# Comparing antibody variants against a WGR domain-containing protein

The target is a WGR domain-containing protein from Chromatiaceae.

Target sequence: MGQRWINPEKARYYRVVLEQDLFGVWNLIACWGGLHSRRGGMRVTALASLDAGVAALDGIAKRRRQRGYVPMLPPPDPSAW

Starting antibody Fv, with VH and VL each numbered sequentially: VH: EVQLVQSGAEVKKPGSSVKVSCKASGGSFRFVAFSWVRQAPGQGLEWMGVIDPYKGTTNYAQKFQGRVTITADESTSTAYMELSSLRSEDTAVYYCARENLDDDAVDSWGQGTLVTVSS VL: NFMLTQPHSVSESPGKTVTISCTRSSGKIGDYELQWYQQRPGSAPTTVIFEGFFRASGVPDRFSGSIDSSSNSASLTISGLKTEDEADYYCQSDGEGYKTAVFGGGTKLTVL

Predicted complex (target, then binder):
Amino acid sequence: MGQRWINPEKARYYRVVLEQDLFGVWNLIACWGGLHSRRGGMRVTALASLDAGVAALDGIAKRRRQRGYVPMLPPPDPSAW
Amino acid sequence: EVQLVQSGAEVKKPGSSVKVSCKASGGSFRFVAFSWVRQAPGQGLEWMGVIDPYKGTTNYAQKFQGRVTITADESTSTAYMELSSLRSEDTAVYYCARENLDDDAVDSWGQGTLVTVSS
Amino acid sequence: NFMLTQPHSVSESPGKTVTISCTRSSGKIGDYELQWYQQRPGSAPTTVIFEGFFRASGVPDRFSGSIDSSSNSASLTISGLKTEDEADYYCQSDGEGYKTAVFGGGTKLTVL
């Protein structure tokens, strides 16, 4: 489960993924960087539940929109992460 | 990695103005914002305002609107905060902070500048 | 506008777990940015948590952040408490329109 946005004005991207690991733990994974650069940042954190993860995704989507990010739909192939 | 170095402590009289500088060294000055935060003795943190130096846009807390001016000089990598009509309750340590506009995380804080307002 | 309410102080023994709350008075807390800062005595603040959930670089994974929509609050949880965790902790969030920010009143953590 994931979403990807770009900010055309800044030429930046933001990508977030919610994944369950082999121990059943839900992980929120965020990546960001320049569209024309290999430089960027990444963070991972564990969440208590799927419901907490869905709420976090919704909050992130609202905040990205407020920062001028536009969603990229459909989501990219997971193998391209 | 990025160092924020602020100007030295100041003692001011009521009714005067103070201008504090915050020089960024290392890292990019692009795609960042600079915030100013103050802390009166024994008190909590109080947000004053922010500048996006690339766009030149500023936003101020309502409490300081009309008294605070935040500026930046991209050529010297320096942000400034000027507070006018000083009163004794403006005695505080003033911090600058650098925010990465990609993830909105503050990644650097200046060492703080003590401003004392006394008669 | 809005307020972020934190307990004035909390205390707990080394090795235990403490939770510091931050309650937003209006607007859904999950719709706004949420940061946690640590300030040791005599020092500038440092960032602990950003986006409500992510640890800043160099922050140990015993620090974690969460959001509870039912109480409209954020929490900073510190497990395996160490004496160096004794500090003031502040939450910060933004207002409507995402142009300004507000700090919570701060929480003094005593490790004893």

All structures and binding effects here are predicted by computation rather than measured in a laboratory.

Variant 1. VH Phe31→Asn with VH Asp103→Tyr makes the modelled interaction much stronger. Position 103 still lies against target Trp32, whose indole may suit an aromatic partner better than a carboxylate. At 31, packing on target Lys10 fades to a light touch, and VH Lys55 loses its salt bridge to target Glu9. Neither replacement can be credited alone, and both enter the parent sequence.

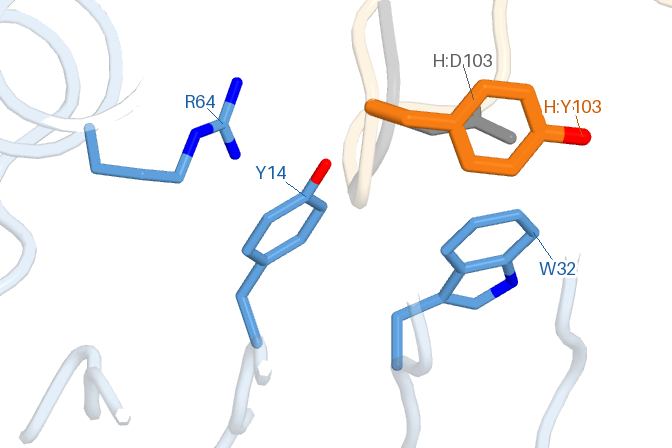
VH Asp103→Tyr near target Tyr14, Trp32 and Arg64, with the old side chain gray, the new one orange and target residues blue. The close-ups each come from a single predicted structure, whose polar contacts are dashed; some don't hold up in repeat predictions, and the text doesn't count them.

Variant 2. With VH Asp102→Thr and VH Asp104→Glu, the modelled interaction gets weaker. Threonine trades the salt bridge to target Arg12 for a hydrogen bond and packing. Glutamate keeps the bridges to target Arg64 and Arg67 and also reaches Arg63. The charge lost at 102 may outweigh such gains, and the parent sequence stays.

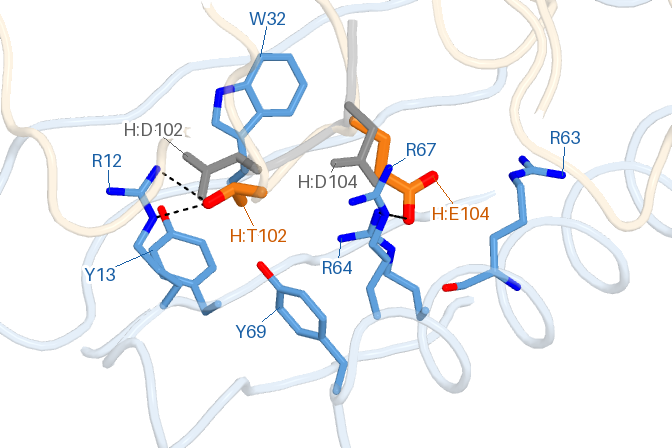
VH Asp102→Thr and Asp104→Glu among target Arg12, Trp32, Arg63, Arg64 and Arg67.

Variant 3. VL Phe54→Leu and VL Asp94→Tyr weaken the modelled interaction greatly and are dropped. The phenylalanine covers target strand residues Leu28, Ala30, Arg43 and Thr45, while the aspartate has no lasting contact. The variant cannot be placed reliably on the target, so the cause is uncertain.

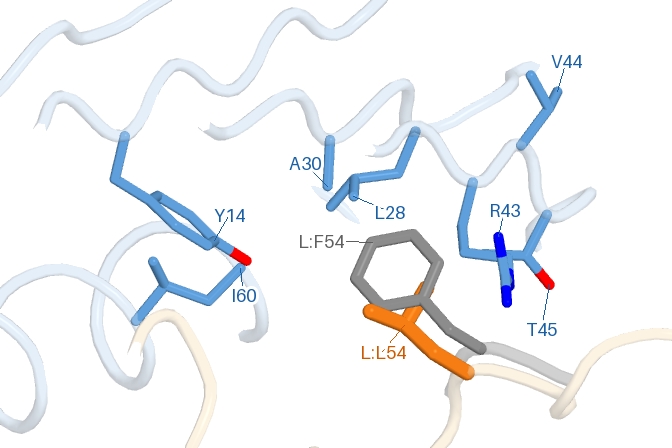
VL Phe54→Leu beside target Leu28, Ala30, Arg43 and Thr45.

Variant 4. Pairing VL Glu33→Asp with VL Gly52→Val gives a weaker modelled interaction. The shorter acid preserves the contacts with target Arg63 and Arg67, and valine only grazes Arg63. VH Asp104 loses its salt bridge to target Arg64, so the cost may be indirect. Neither replacement is kept.

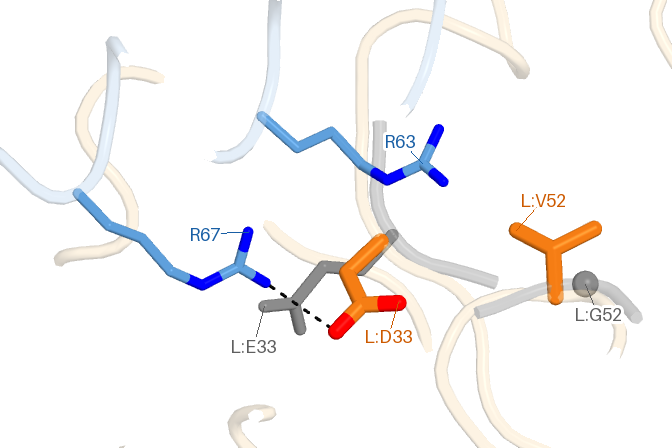
VL Glu33→Asp and Gly52→Val near target Arg63 and Arg67.

Variant 5. After VL Glu51→Gln and VL Phe53→Tyr, the modelled interaction gets stronger. The glutamate only brushes target Arg63 and Arg64 in the parent sequence, whereas glutamine hydrogen-bonds to target Tyr14. The new tyrosine keeps the backbone hydrogen bond to target Thr45 and the packing against Leu47 and Ala56, and adds Leu28. VL Glu33 loses its salt bridge to target Arg67. Both replacements carry forward.

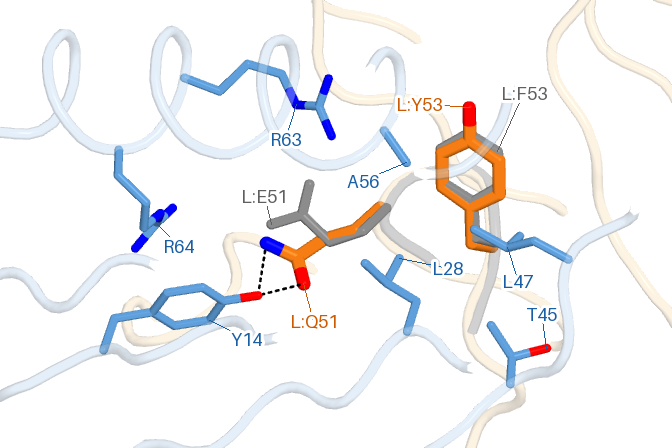
VL Glu51→Gln and Phe53→Tyr with target Tyr14, Leu28, Thr45, Leu47 and Ala56.

Variant 6. VH Asp52→Trp plus VL Asp31→Arg leaves the modelled interaction far weaker. Tryptophan gains packing against target Glu9 and Lys10, but arginine puts a positive charge beside target Lys62, where aspartate forms a salt bridge. Repulsion is a plausible cause, and the pair is discarded.

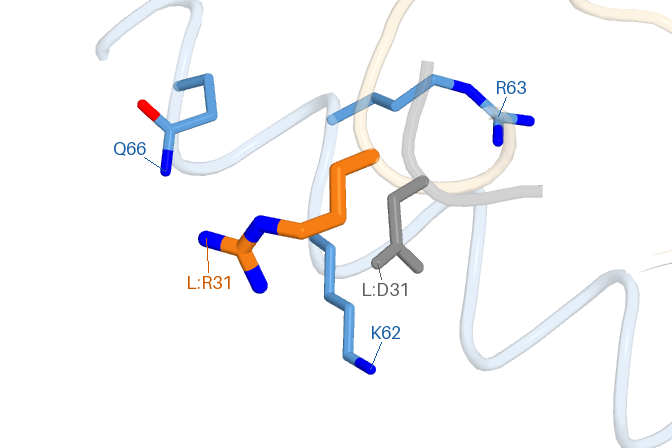
VL Asp31→Arg near target Lys62, Arg63 and Gln66.

Variant 7. With VL Gly30→Asn and VL Asp31→Glu, the modelled interaction is essentially unchanged. The backbone hydrogen bond from position 30 to target Arg63 survives, and the longer acid still pairs with target Lys62. The parent sequence is retained.

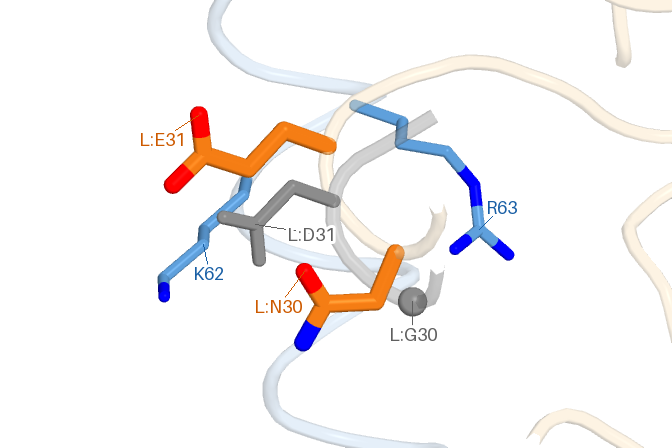
VL Gly30→Asn and Asp31→Glu beside target Lys62 and Arg63.

Variant 8. VH Tyr103→Thr and VL Gln51→Glu together make little difference to the modelled interaction. Threonine still rests on target Trp32, so that contact needs no ring. Glutamate exchanges the hydrogen bond to target Tyr14 for salt bridges to Arg63 and Arg64. The replacements could each be neutral or could cancel, and neither is adopted.

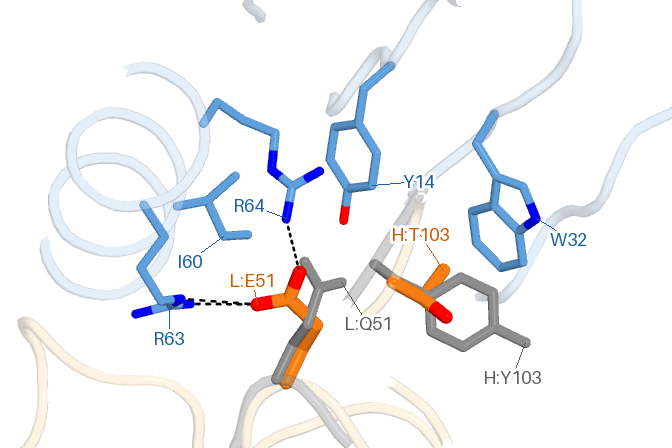
VH Tyr103→Thr and VL Gln51→Glu with target Tyr14, Trp32, Arg63 and Arg64.

Variant 9. Combining VH Tyr54→Val with VH Asp102→Gly weakens the modelled interaction sharply. Valine loses the ring's contact with target Lys10. Glycine gives up the aspartate's salt bridge to target Arg12, packing on Trp32 and backbone hydrogen bond to Arg64, and may also loosen CDR-H3. The parent sequence stands.

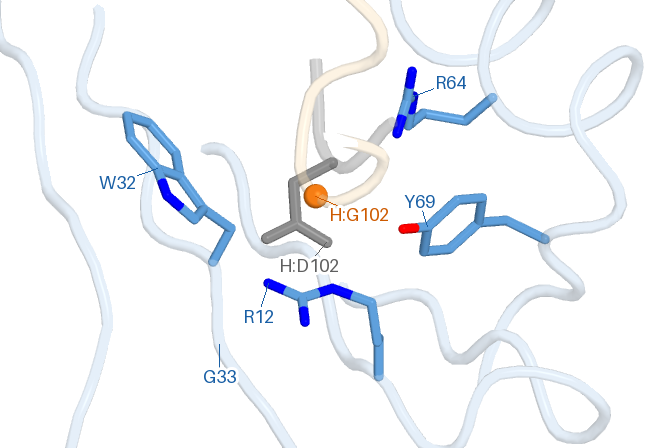
VH Asp102→Gly among target Arg12, Trp32, Arg64 and Tyr69.

Variant 10. VL Tyr32→Asn and VL Phe54→Asn produce a much weaker modelled interaction and are set aside. Position 32 loses a faint contact with target Arg63. At 54, a hydrogen bond to target Thr45 takes the place of broad packing, probably a poor exchange on this partly hydrophobic surface. The antibody also shifts, losing backbone hydrogen bonds to target Arg63 and Arg64.

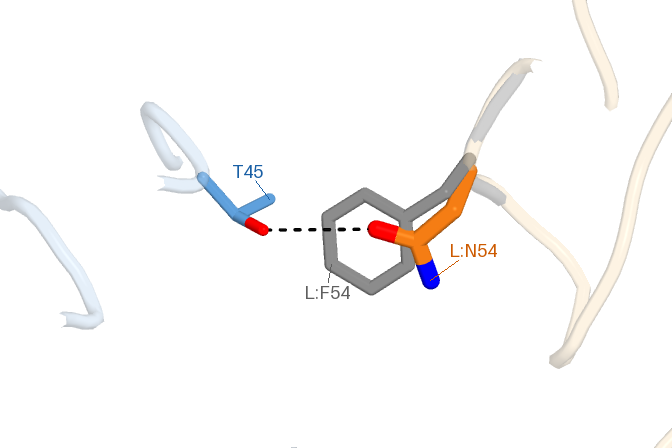
VL Phe54→Asn near target Thr45, with the old binder superimposed on the new pose.

Variant 11. When VL Phe50→Glu accompanies VL Gln51→Leu, the modelled interaction gets far weaker. The framework phenylalanine lies against target Trp32 and Arg43, while glutamate offers just a salt bridge to Arg43. Leucine's side chain cannot hydrogen-bond to target Tyr14. The new charge pair apparently fails to repay these losses, and neither replacement stays.

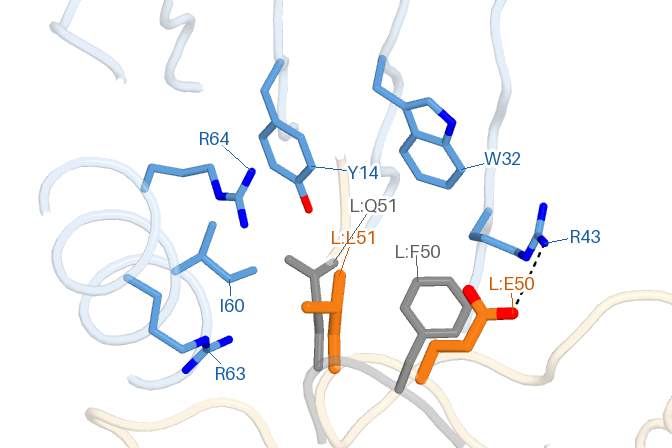
VL Phe50→Glu and Gln51→Leu with target Tyr14, Trp32, Arg43 and Arg63.

Variant 12. VH Asp102→Phe with VL Asp31→Gln weakens the modelled interaction considerably. Phenylalanine presses against target Arg12, Trp32 and Gly33, and glutamine still touches target Lys62, but the salt bridges to Arg12 and Lys62 vanish. Packing seems no substitute for charge at one or both sites, so the acids remain.

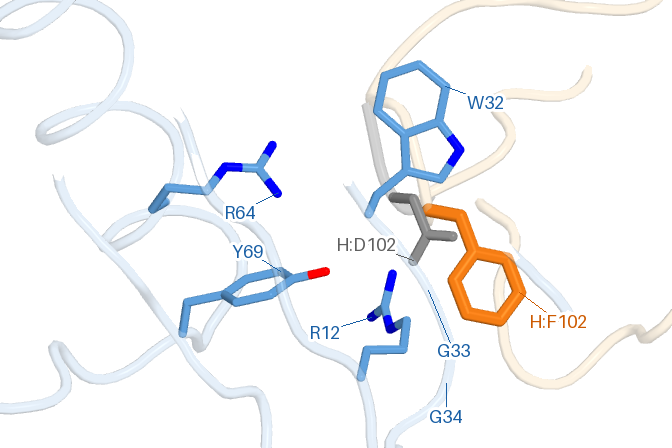
VH Asp102→Phe beside target Arg12, Trp32 and Gly33.

Variant 13. VL Tyr53→Phe alone leaves the modelled interaction about level. Either residue contacts target Leu28, Leu47 and Ala56 and makes the backbone hydrogen bond to Thr45, so the hydroxyl appears dispensable. The parent sequence keeps tyrosine.

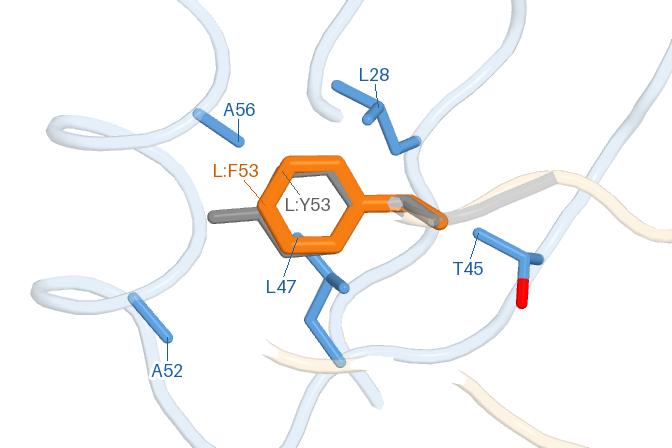
VL Tyr53→Phe with target Leu28, Thr45, Leu47 and Ala56.

Variant 14. With VH Tyr54→Leu, the modelled interaction holds steady, although the contact with target Lys10 disappears. That contact seems to matter little, which points to VH Asp102→Gly as the likelier cause of the loss in variant 9. Leucine is not carried forward.

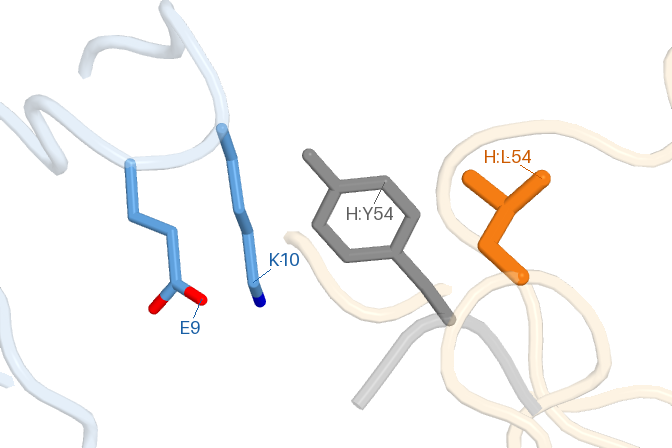
VH Tyr54→Leu near target Glu9 and Lys10.

Variant 15. VL Glu33→Ser makes the modelled interaction stronger and joins the parent sequence. The glutamate at this stage forms salt bridges with target Arg63 and Arg64, while serine merely skims Arg63. Elsewhere, VH Arg30 and Lys55 settle against target Lys10, VL Gly97 gains a backbone hydrogen bond to target Gln66, and VL Gln51 loses its bond to target Tyr14. The local contacts do not explain the gain, but the small side chain may let other loops seat better.

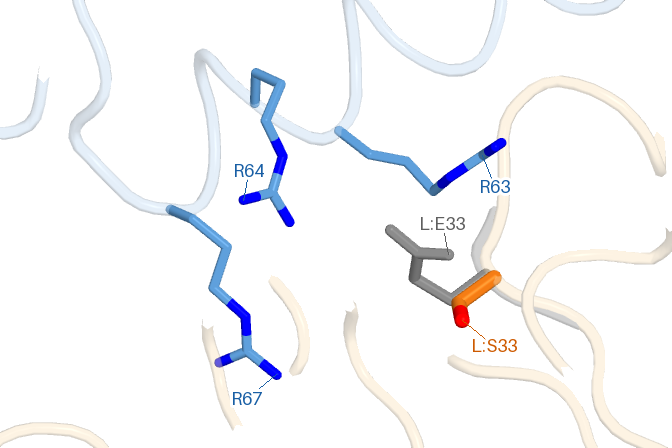
VL Glu33→Ser beside target Arg63, Arg64 and Arg67.

Variant 16. VL Arg55→Lys and VL Gly97→Lys yield a weaker modelled interaction. Position 55 keeps its backbone hydrogen bond to target Arg43, but 97 loses its own to target Gln66. VL Lys28 also comes close to the like charge of target Lys62, and VH Arg30 loses contacts with target Glu9 and Lys10. Any of these may contribute, and the pair is dropped.

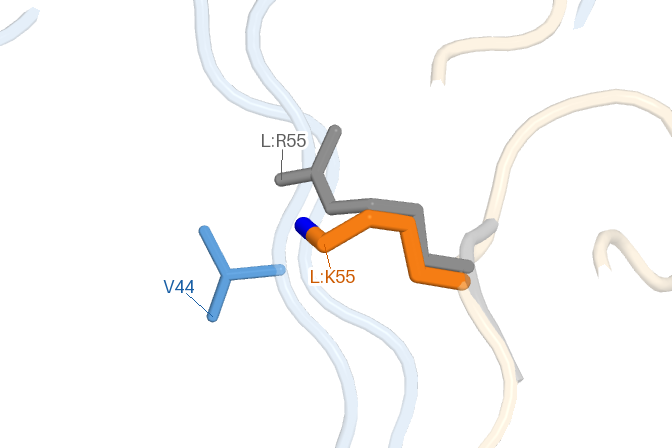
VL Arg55→Lys near target Val44.

The best design overall is variant 15, whose modelled interaction is much stronger than that of the start. It carries VH Phe31→Asn and Asp103→Tyr, with VL Glu33→Ser, Glu51→Gln and Phe53→Tyr.

Final sequence: VH: EVQLVQSGAEVKKPGSSVKVSCKASGGSFRNVAFSWVRQAPGQGLEWMGVIDPYKGTTNYAQKFQGRVTITADESTSTAYMELSSLRSEDTAVYYCARENLDYDAVDSWGQGTLVTVSS VL: NFMLTQPHSVSESPGKTVTISCTRSSGKIGDYSLQWYQQRPGSAPTTVIFQGYFRASGVPDRFSGSIDSSSNSASLTISGLKTEDEADYYCQSDGEGYKTAVFGGGTKLTVL

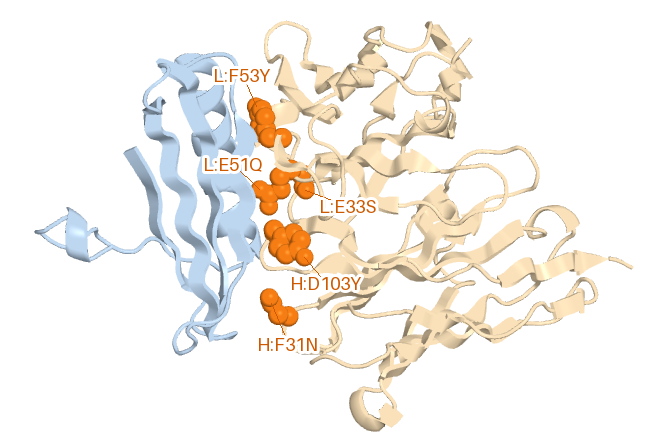
The whole final complex, with the target pale blue, the binder pale orange and side chains that differ from the start as orange spheres.

The predictions favor acids at particular positions facing the target's basic residues: VH Asp102 at target Arg12, VH Asp104 at target Arg64 and Arg67, and aspartate or glutamate at VL 31 for target Lys62. More acid does not always help, since serine outperforms glutamate at VL 33.

They also favor aromatic rings over the target's strands: VL Phe50 on target Trp32 and Arg43, VL Phe54 across target Leu28, Ala30, Arg43 and Thr45, and tyrosine or phenylalanine at VL 53. Backbone hydrogen bonds involving VL 30, 53, 55 and 97 complete this arrangement. VH Asn31, VH Tyr103 and VL Gln51 belong to favorable pairs, though their separate contributions are unresolved, and VH 54 tolerates leucine.

Judging from paired replacements, the changes predicted to be worth avoiding are a positive charge beside target Lys62, loss of the acid at VH 102, and loss of the rings at VL 50 and 54.